# Design review: a minibinder for a bacterial rhodanese domain-containing protein

Target sequence: MKKLFAIALSVLLLAGCASTPKECPPCATPDASEPTTAAPAPLPEPRDTTKTYKPSKDAADEACTAEVWATGCSSINVDNLTEYLGRDDVLYIDLRDYNDYAKKHLRNFEVIPYFALIFDEAAGTEGKPQLYGGTLDAPVATYEESAALLEAMFPKDKTIFLMCQSGGRVAQMMKLMNSLGYDMSKVYNVGGMGQFTDSKFAPYTTDNAEIVLEATYSFEGLTPATK

Starting binder, 90 residues: KKKKKYYKLNITISSDDDDNGRRFFRFIVVVTDDDDDDDDDDDDLVAVAIIDYYYDDDGSPSVTANLFVPDDDDDDEVIAILFRLFRIRR

Co-folded model of the target and the binder:
């Protein structure tokens, strides 16, 4: 017997949800739920300008600014991320490959593979089907649809937490997003799975290390950008 | 009952409009098992996931995902993993 599992996942806007009448026996009213639905704690600024970071392995420390995308400048990281999980006002995105995500990932994070889908300097050449090429400072769309697809996956009007293995892909993605006109005050580098290794993170992770996923991608349904 | 450790995801990305003219991108994900013990057999279809990323100029963004499983008592662990891979929350 064959069954079709149809699982429709929708991003719902919360505007105007309080329309339920007050007195509905035996149901709870929207007014009764207000004390249990506290406003989310304010998010800190995404970069902690009181910190320093090393631009490279052997470099001297440099001061963090609001425009340094490195993990070392992040205000939300391995020390505090668990306090900010489960928020309805945040989109959580893991930039690792499907295989890495399936083996182990943090709860709330969905997966959008950066290396496979988003950027390669040689995008548009054989075997390089990513949405953007060129440089991270001057990206070149591979397809007419590249900008629309990127904004569908990474909405410009959402607060976005990005993670990967070490935070390096996140820094690249943030540089790309900045070049493409994203409001970087809404984009957070929260680091990577290589930092969330302490046993205290076990309640927040899914671990299925015995599975291997091998993905291949076809962008034939998109329109190559005209030169 | 198929205990498999290797799965192939063939992902096709396209752009289209629905019946109401709303633009979307469709990821069609065909999931097959890759049983190394039996290289001469065809890969078995495990699931098809269809993820639609809707976009427009002034509408609410939305993502839908549908997972189609041909055999409902197959590997529950793998189906749960595939379901988490394609789960989208608001």
């Amino acid at each position: 017997m064959k069954k079709l599992f149809a699982i429709a996942l929708s991003v719902l806007l919360l505007a105007g949800c309080a329309s339920t009448p007050k007195e509905c026996p035996p149901c709870a009213t929207p007014d009764a739920s207000e004390p249990t639905t506290a406003a989310p704690a304010p998010l800190p600024e995404p970069r902690d300008t009181t910190k320093t970071y090393k631009p490279s392995k052997d470099a001297a420390d440099e001061a963090c600014t609001a425009e340094v995308w490195a993990t070392g400048c992040s205000s939300i990281n391995v020390d505090n991320l668990t306090e900010y999980l489960g928020r309805d006002d945040v989109l959580y995105i893991d930039l690792r490959d499907y295989n890495d995500y399936a083996k182990k990932h943090l709860r709330n994070f969905e997966v959008i593979p950066y290396f496979a889908l988003i950027f390669d300097e040689a995008a548009g050449t054989e075997g390089k089907p990513q949405l953007y090429g060129g440089t991270l400072d001057a990206p070149v769309a591979t397809y007419e649809e590249s900008a629309a697809l990127l904004e569908a996956m990474f909405p410009k009007d959402k607060t976005i937490f990005l993670m990967c293995q070490s935070g390096g892909r996140v820094a690249q993605m943030m540089k790309l997003m900045n070049s493409l006109g994203y409001d970087m005050s809404k984009v957070y580098n929260v680091g990577g799975m290589g930092q969330f290794t302490d046993s205290k993170f076990a309640p927040y992770t899914t671990d299925n290390a015995e599975i291997v996923l091998e993905a291949t991608y076809s962008f034939e349904g998109l329109t190559p950008a005209t030169k | 009952k198929k205990k498999k450790k290797y799965y192939k995801l063939n992902i096709t990305i396209s752009s289209d409009d629905d019946d109401n003219g709303r633009r979307f991108f469709r990821f069609i994900v065909v999931v097959t098992d890759d049983d190394d013990d039996d290289d001469d057999d065809d890969d078995d279809l495990v699931a098809v996931a269809i993820i639609d990323y809707y976009y427009d100029d002034d509408g609410s963004p939305s993502v839908t995902a549908n997972l189609f499983v041909p055999d409902d008592d197959d590997d529950d662990e793998v189906i749960a993993i595939l379901f988490r891979l394609f789960r989208i929350r608001r």

The site centered on a target strand running from Ile211 to Ser218, with which the binder's first strand paired through backbone hydrogen bonds. On one flank, aromatic residues from the binder's sheet met a target helix bearing Glu145, Ala148, Leu149, Ala152 and Met153. On the other, the binder's helix lay against target Tyr98, Tyr101, Ala102 and His105.

All structures and binding effects described here were computed, and none has been tested by experiment.

## The sheet face against the target helix

Predicted binding for the Phe27Val variant was weaker than for the starting design. In the binder's second strand, Phe27 had rested on target Leu149, whereas valine made no lasting contact, and binder Tyr53 also lost target Met153. The shorter side chain probably could not reach this hydrophobic patch. New contacts elsewhere, including a hydrogen bond from binder Thr12 to target Ser218, did not appear to compensate, and the mutation was dropped.

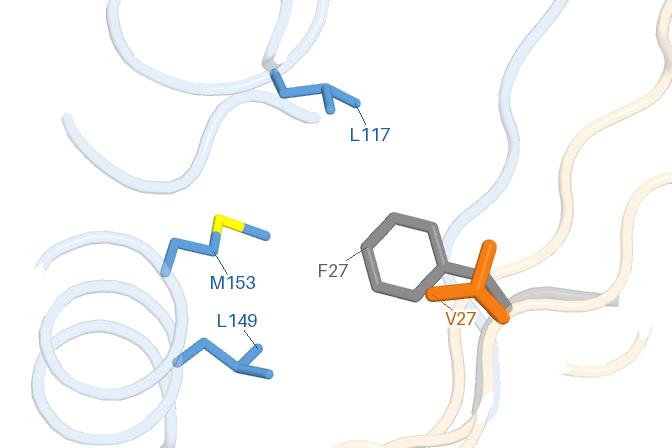
Phe27Val, with the old side chain in gray, the new one in orange, and target Leu117, Leu149 and Met153 in blue. Here and below, any dashes link polar atoms that lie close in one sampled model; the description keeps to bonds found in a majority of the models.

The modeled effect of combining Phe25His, Val63Thr and Phe68Ile was to weaken binding greatly. Binder Phe25 had spanned target Glu145, Ala148, Leu149 and Leu222, but histidine kept only Leu149. The pose shifted, and binder Tyr53 and Tyr55 lost contacts along the same target helix. The two fourth-strand positions had only grazed the target, so the smaller, more polar ring at 25 was the likeliest cause, although it was never tried alone. The starting design remained the current lead.

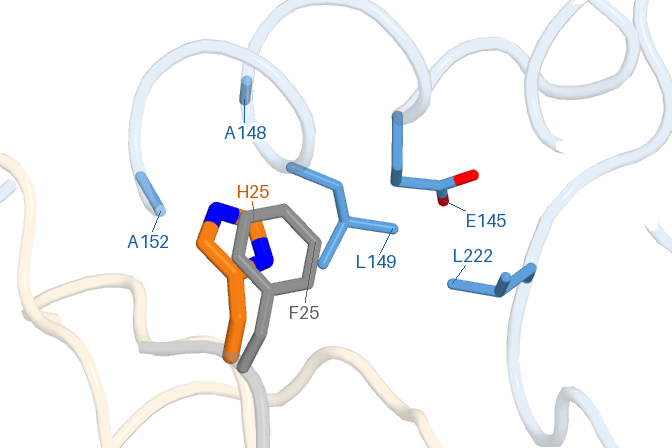
Phe25His beside target Glu145, Ala148, Leu149, Ala152 and Leu222.

## The binder's helix and fourth strand

The binder bearing Leu85Met was predicted to engage the target more tightly than the current lead. Leu85, in the binder's helix, had sat against target Tyr98 and Tyr101. Methionine kept both and also reached target Val111, plausibly because its longer, flexible chain could extend past the rings. In the adjusted pose, binder Arg84 gained a hydrogen bond to target His105, and binder Ile81 traded target Ile211 for Tyr101. This variant became the current lead.

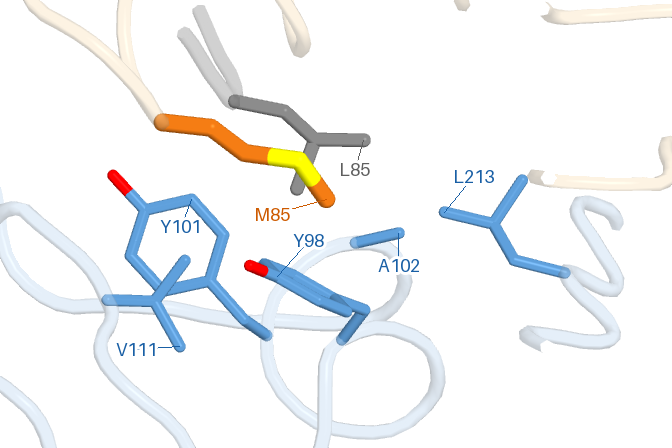
Leu85Met among target Tyr98, Tyr101, Ala102, Val111 and Leu213.

Asn66Gly was about neutral for computed binding. Neither residue at this fourth-strand position held a steady contact with the target, which may explain why removing the side chain mattered little even though the pose moved. Asn66 was retained.

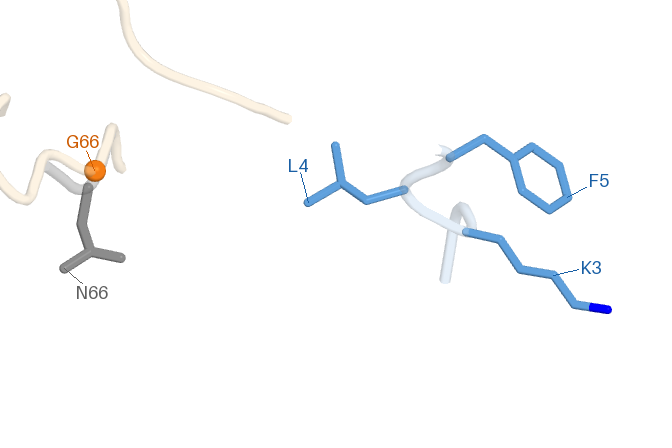
Asn66Gly with target Lys3, Leu4 and Phe5.

Modeled binding strength for the Ile81Leu variant seemed level with the current lead. Leucine preserved this helix position's packing against target Tyr101 and Ala102 but lost Asn208, while binder Phe27 picked up target Met153 as the pose changed. Either aliphatic isomer apparently served, and Ile81 stayed.

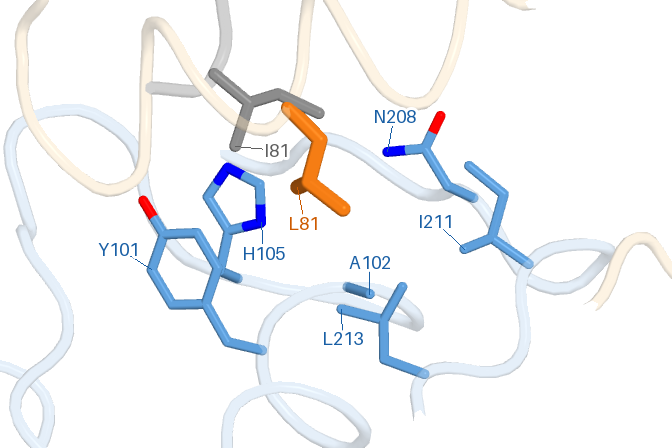
Ile81Leu near target Tyr101, Ala102, His105, Asn208, Ile211 and Leu213.

What Arg84Glu did to predicted binding was strengthen it. Arginine had packed against target His105 and hydrogen-bonded to it. Glutamate kept both interactions in a shifted pose, adding a hydrogen bond to target Thr206 and one involving backbone with target Tyr101. A shorter side chain that accepts hydrogen bonds seemed to suit this polar patch, and nearby target Arg107 may also have favored a negative charge. The mutation joined Leu85Met in the current lead.

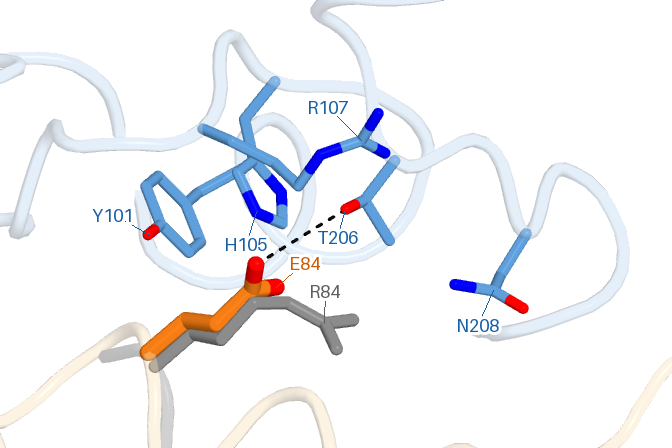
Arg84Glu with target Tyr101, His105, Arg107, Thr206 and Asn208.

## The paired strand

With Asn10Ser, the binder was expected to engage the target about as tightly as the current lead. Asparagine and serine each only brushed target Thr216, so exchanging these small polar residues seemed to change little. The mutation was not kept.

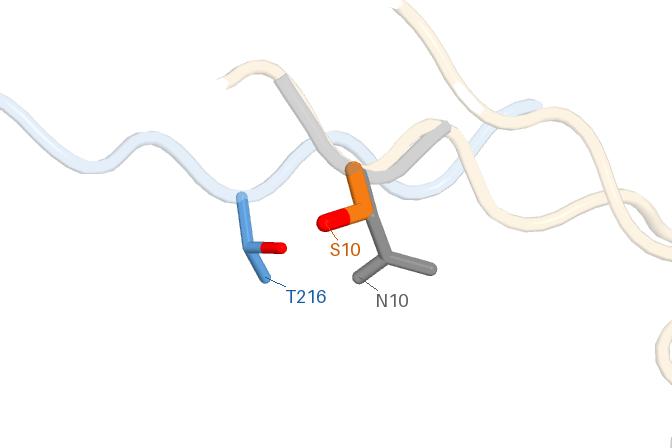
Asn10Ser next to target Thr216.

Together, Lys3Tyr, Leu9Gln and Ile13Asn were highly unfavorable for modeled binding. Binder Leu9 had nestled against target Tyr98, Leu213 and Ala215, and binder Ile13 against target Phe219 and Leu222. Both had also made backbone hydrogen bonds across the paired strands. The polar replacements lost the packing and those bonds, the pose moved, and even binder Lys5 came unpaired. Binder position 3 gave up only a marginal contact with target Glu210. Hydrophobic side chains therefore probably helped hold the strands together, though the individual effects were not separated. The current lead was unchanged.

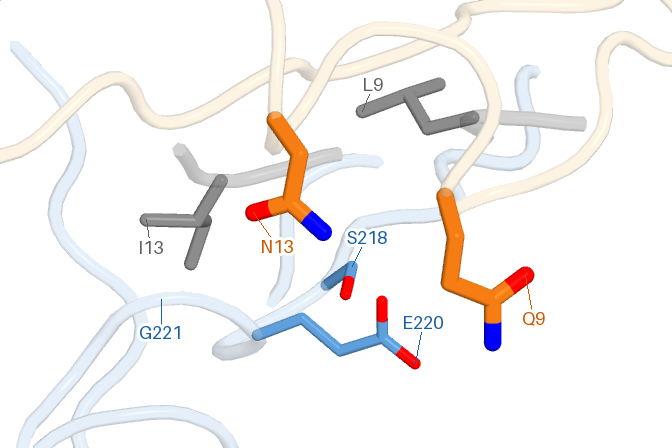
Leu9Gln and Ile13Asn near target Ser218, Glu220 and Gly221, with the old binder superimposed on the new pose.

## The end of the helix and its adjoining loop

Computed binding for the Arg87Gly variant appeared on a par with the current lead. Arg87, in the loop after the binder's helix, had lain against target Leu91 and formed a salt bridge with target Glu110, which glycine scarcely reached. Meanwhile, binder Glu84 exchanged its hydrogen bond to target Thr206 for a salt bridge with target Arg107. Either this compensated or the loop contacts contributed little. Arg87 was left in place.

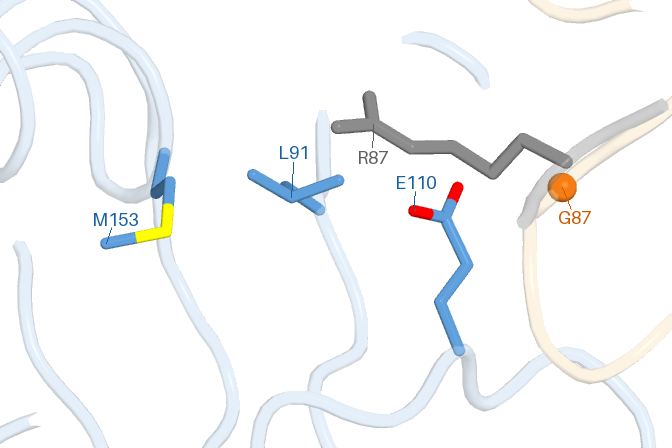
Arg87Gly with target Leu91, Glu110 and Met153.

The joint effect of Glu84Arg, Met85Arg and Arg87Gly was a large drop in predicted binding. Binder position 84 lost its hydrogen bonds, and position 85 left target Tyr98, Tyr101 and Val111 for a salt bridge with Glu110. In the altered pose, binder Phe86 also lost target Tyr98. Because Arg87Gly alone had been about neutral, the helix mutations were the likelier causes: one undid an earlier gain, and the other put a charge where a nonpolar chain had fitted. None was carried forward.

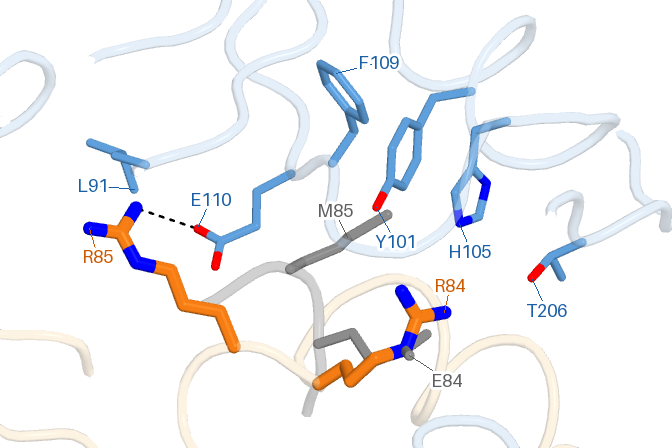
Met85Arg and Glu84Arg with target Leu91, Tyr101, His105, Phe109, Glu110 and Thr206, the old binder overlaid on the new pose.

## Across the sheet and its periphery

The binder carrying Asn10Asp, Thr12Val and Val63Arg was modeled as engaging the target more tightly than the current lead. Along the binder's first strand, two glancing contacts became definite: Asp10 hydrogen-bonded to target Thr216, and Val12 packed against target Ser218. In its fourth strand, Arg63 formed a salt bridge with target Glu110 where valine had had no steady partner. The pose shifted, separating binder Tyr55 from target Ala148 and binder Pro61 from target Pro155. A stronger hydrogen-bond acceptor, a strand-favoring valine and a complementary charge could each have helped, but none was tested alone. All three entered the current lead.

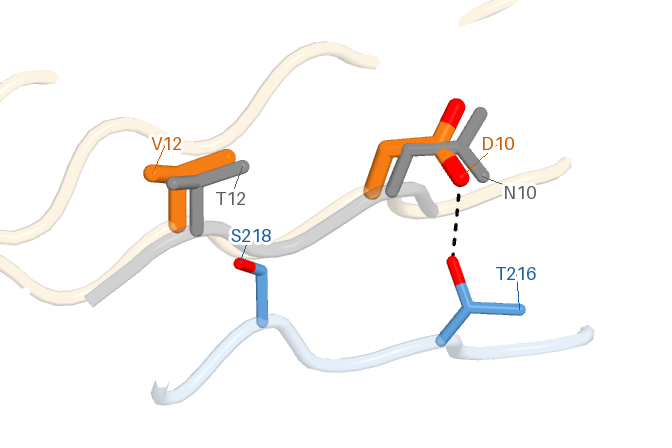
Thr12Val and Asn10Asp opposite target Thr216 and Ser218.

Pro61Val was essentially neutral for predicted binding. Valine gave this fourth-strand position a contact with target Ala152 that proline had lacked, and binder Tyr55 regained target Ala148. Binder Glu84, however, lost its hydrogen bond to target Thr206, possibly offsetting those gains. Pro61 was retained.

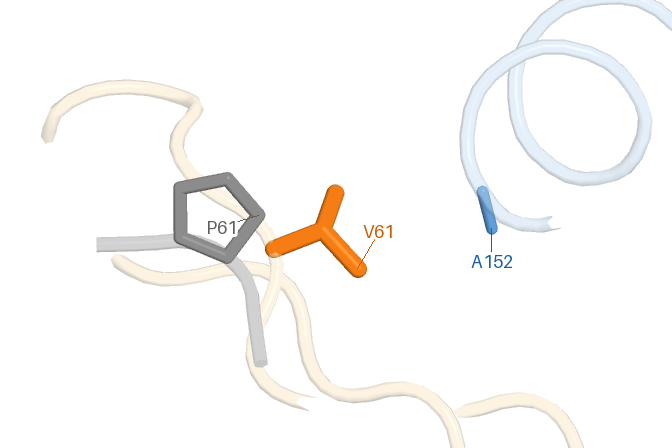
Pro61Val beside target Ala152, with the old binder superimposed on the new pose.

Estimated binding strength for the Asp71Glu variant roughly matched the current lead. The mutation preserved the charge of a binder loop residue that made no lasting target contact in either form, so there was presumably little to gain or lose. It was not adopted.

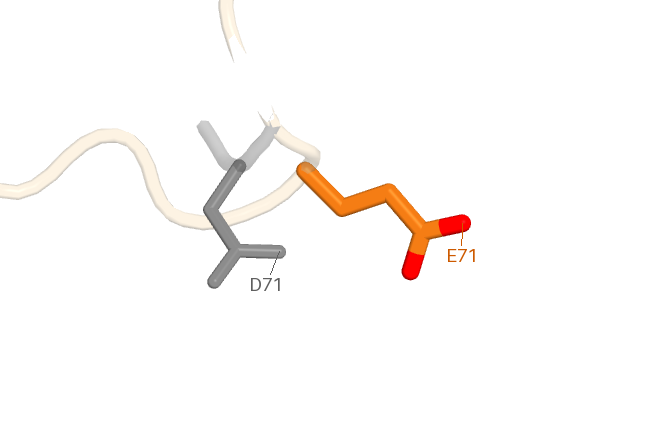
Asp71Glu, with no target residue close enough to be drawn.

The combination of Tyr7Phe, Tyr55Phe and Pro61Val left computed binding about as it was. Binder Phe7 preserved the packing against target Ile211 and Leu213 and the backbone pairing, suggesting that the tyrosine hydroxyl was dispensable. Binder Phe55 gained target Ala148 and Ala152, and binder Val61 also met Ala152. However, the pose moved and the salt bridge from binder Arg63 to target Glu110 was lost, so the changes may have canceled out. The current lead stood.

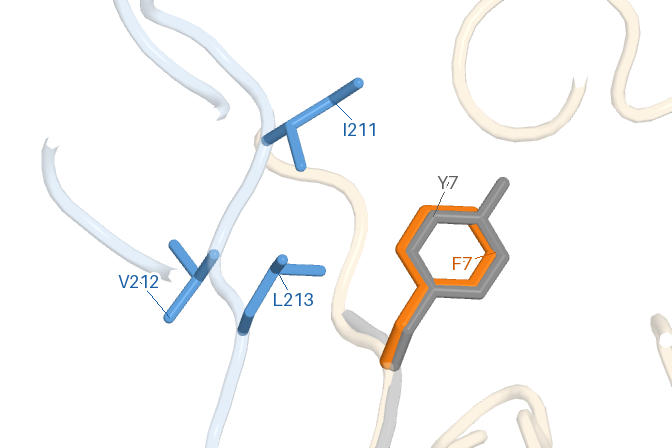
Tyr7Phe with target Ile211, Val212 and Leu213, the old binder overlaid on the new pose.

The binder bearing Val78Ile was predicted to hold the target about as tightly as the current lead. Both residues at this helix position only skimmed target Ile211 and Leu213, so the extra carbon apparently added no useful packing. Val78 stayed.

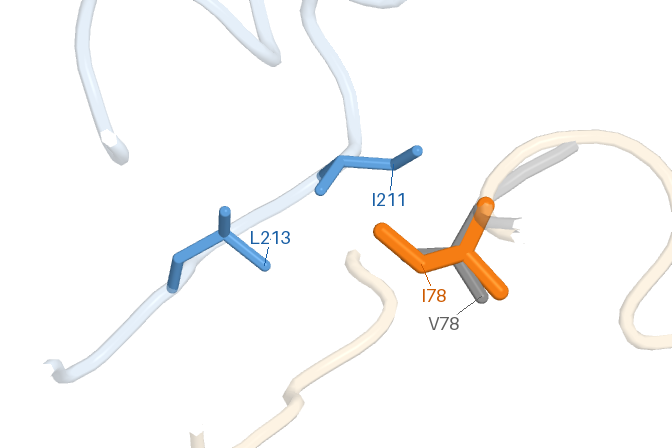
Val78Ile near target Ile211 and Leu213.

## The interface as a whole

The best design carried Asn10Asp, Thr12Val, Val63Arg, Arg84Glu and Leu85Met. Its predicted binding was far better than that of the starting design, and its interface was modeled with confidence.

Final binder: KKKKKYYKLDIVISSDDDDNGRRFFRFIVVVTDDDDDDDDDDDDLVAVAIIDYYYDDDGSPSRTANLFVPDDDDDDEVIAILFEMFRIRR

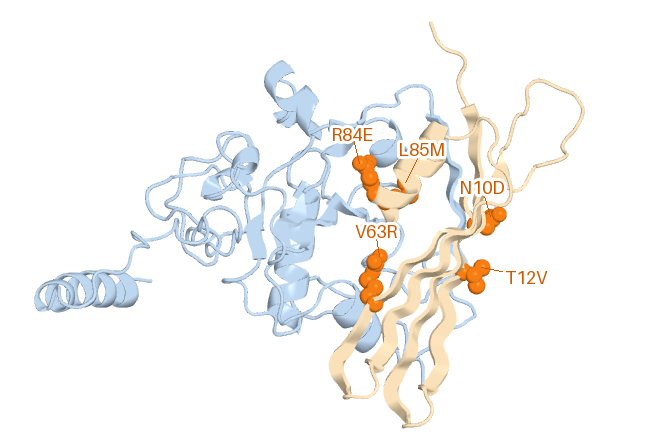
The final complex, with the target in pale blue, the binder in pale orange, and side chains that differ from the start as orange spheres.

The predictions favored a binder strand paired with target residues 210 to 218, carrying an aromatic ring at binder position 7 and hydrophobic side chains at 9, 11 and 13. Against the target helix around Leu149, they favored phenylalanine at binder position 27 and probably at 25. In the binder's helix, the clearest preferences were methionine at 85, reaching target Tyr98, Tyr101 and Val111, and glutamate at 84, facing target His105 and Thr206. Either isoleucine or leucine served at binder position 81. Binder Asp10, Val12 and Arg63 were favored as a set.

The models argued against shrinking binder Phe27 to valine and, on the evidence of combined mutations, against polar or charged replacements at binder positions 9, 13, 25 and 85. The substitutions tried at binder positions 61, 66, 71, 78 and 87 made little predicted difference on their own, even when they added or removed a contact.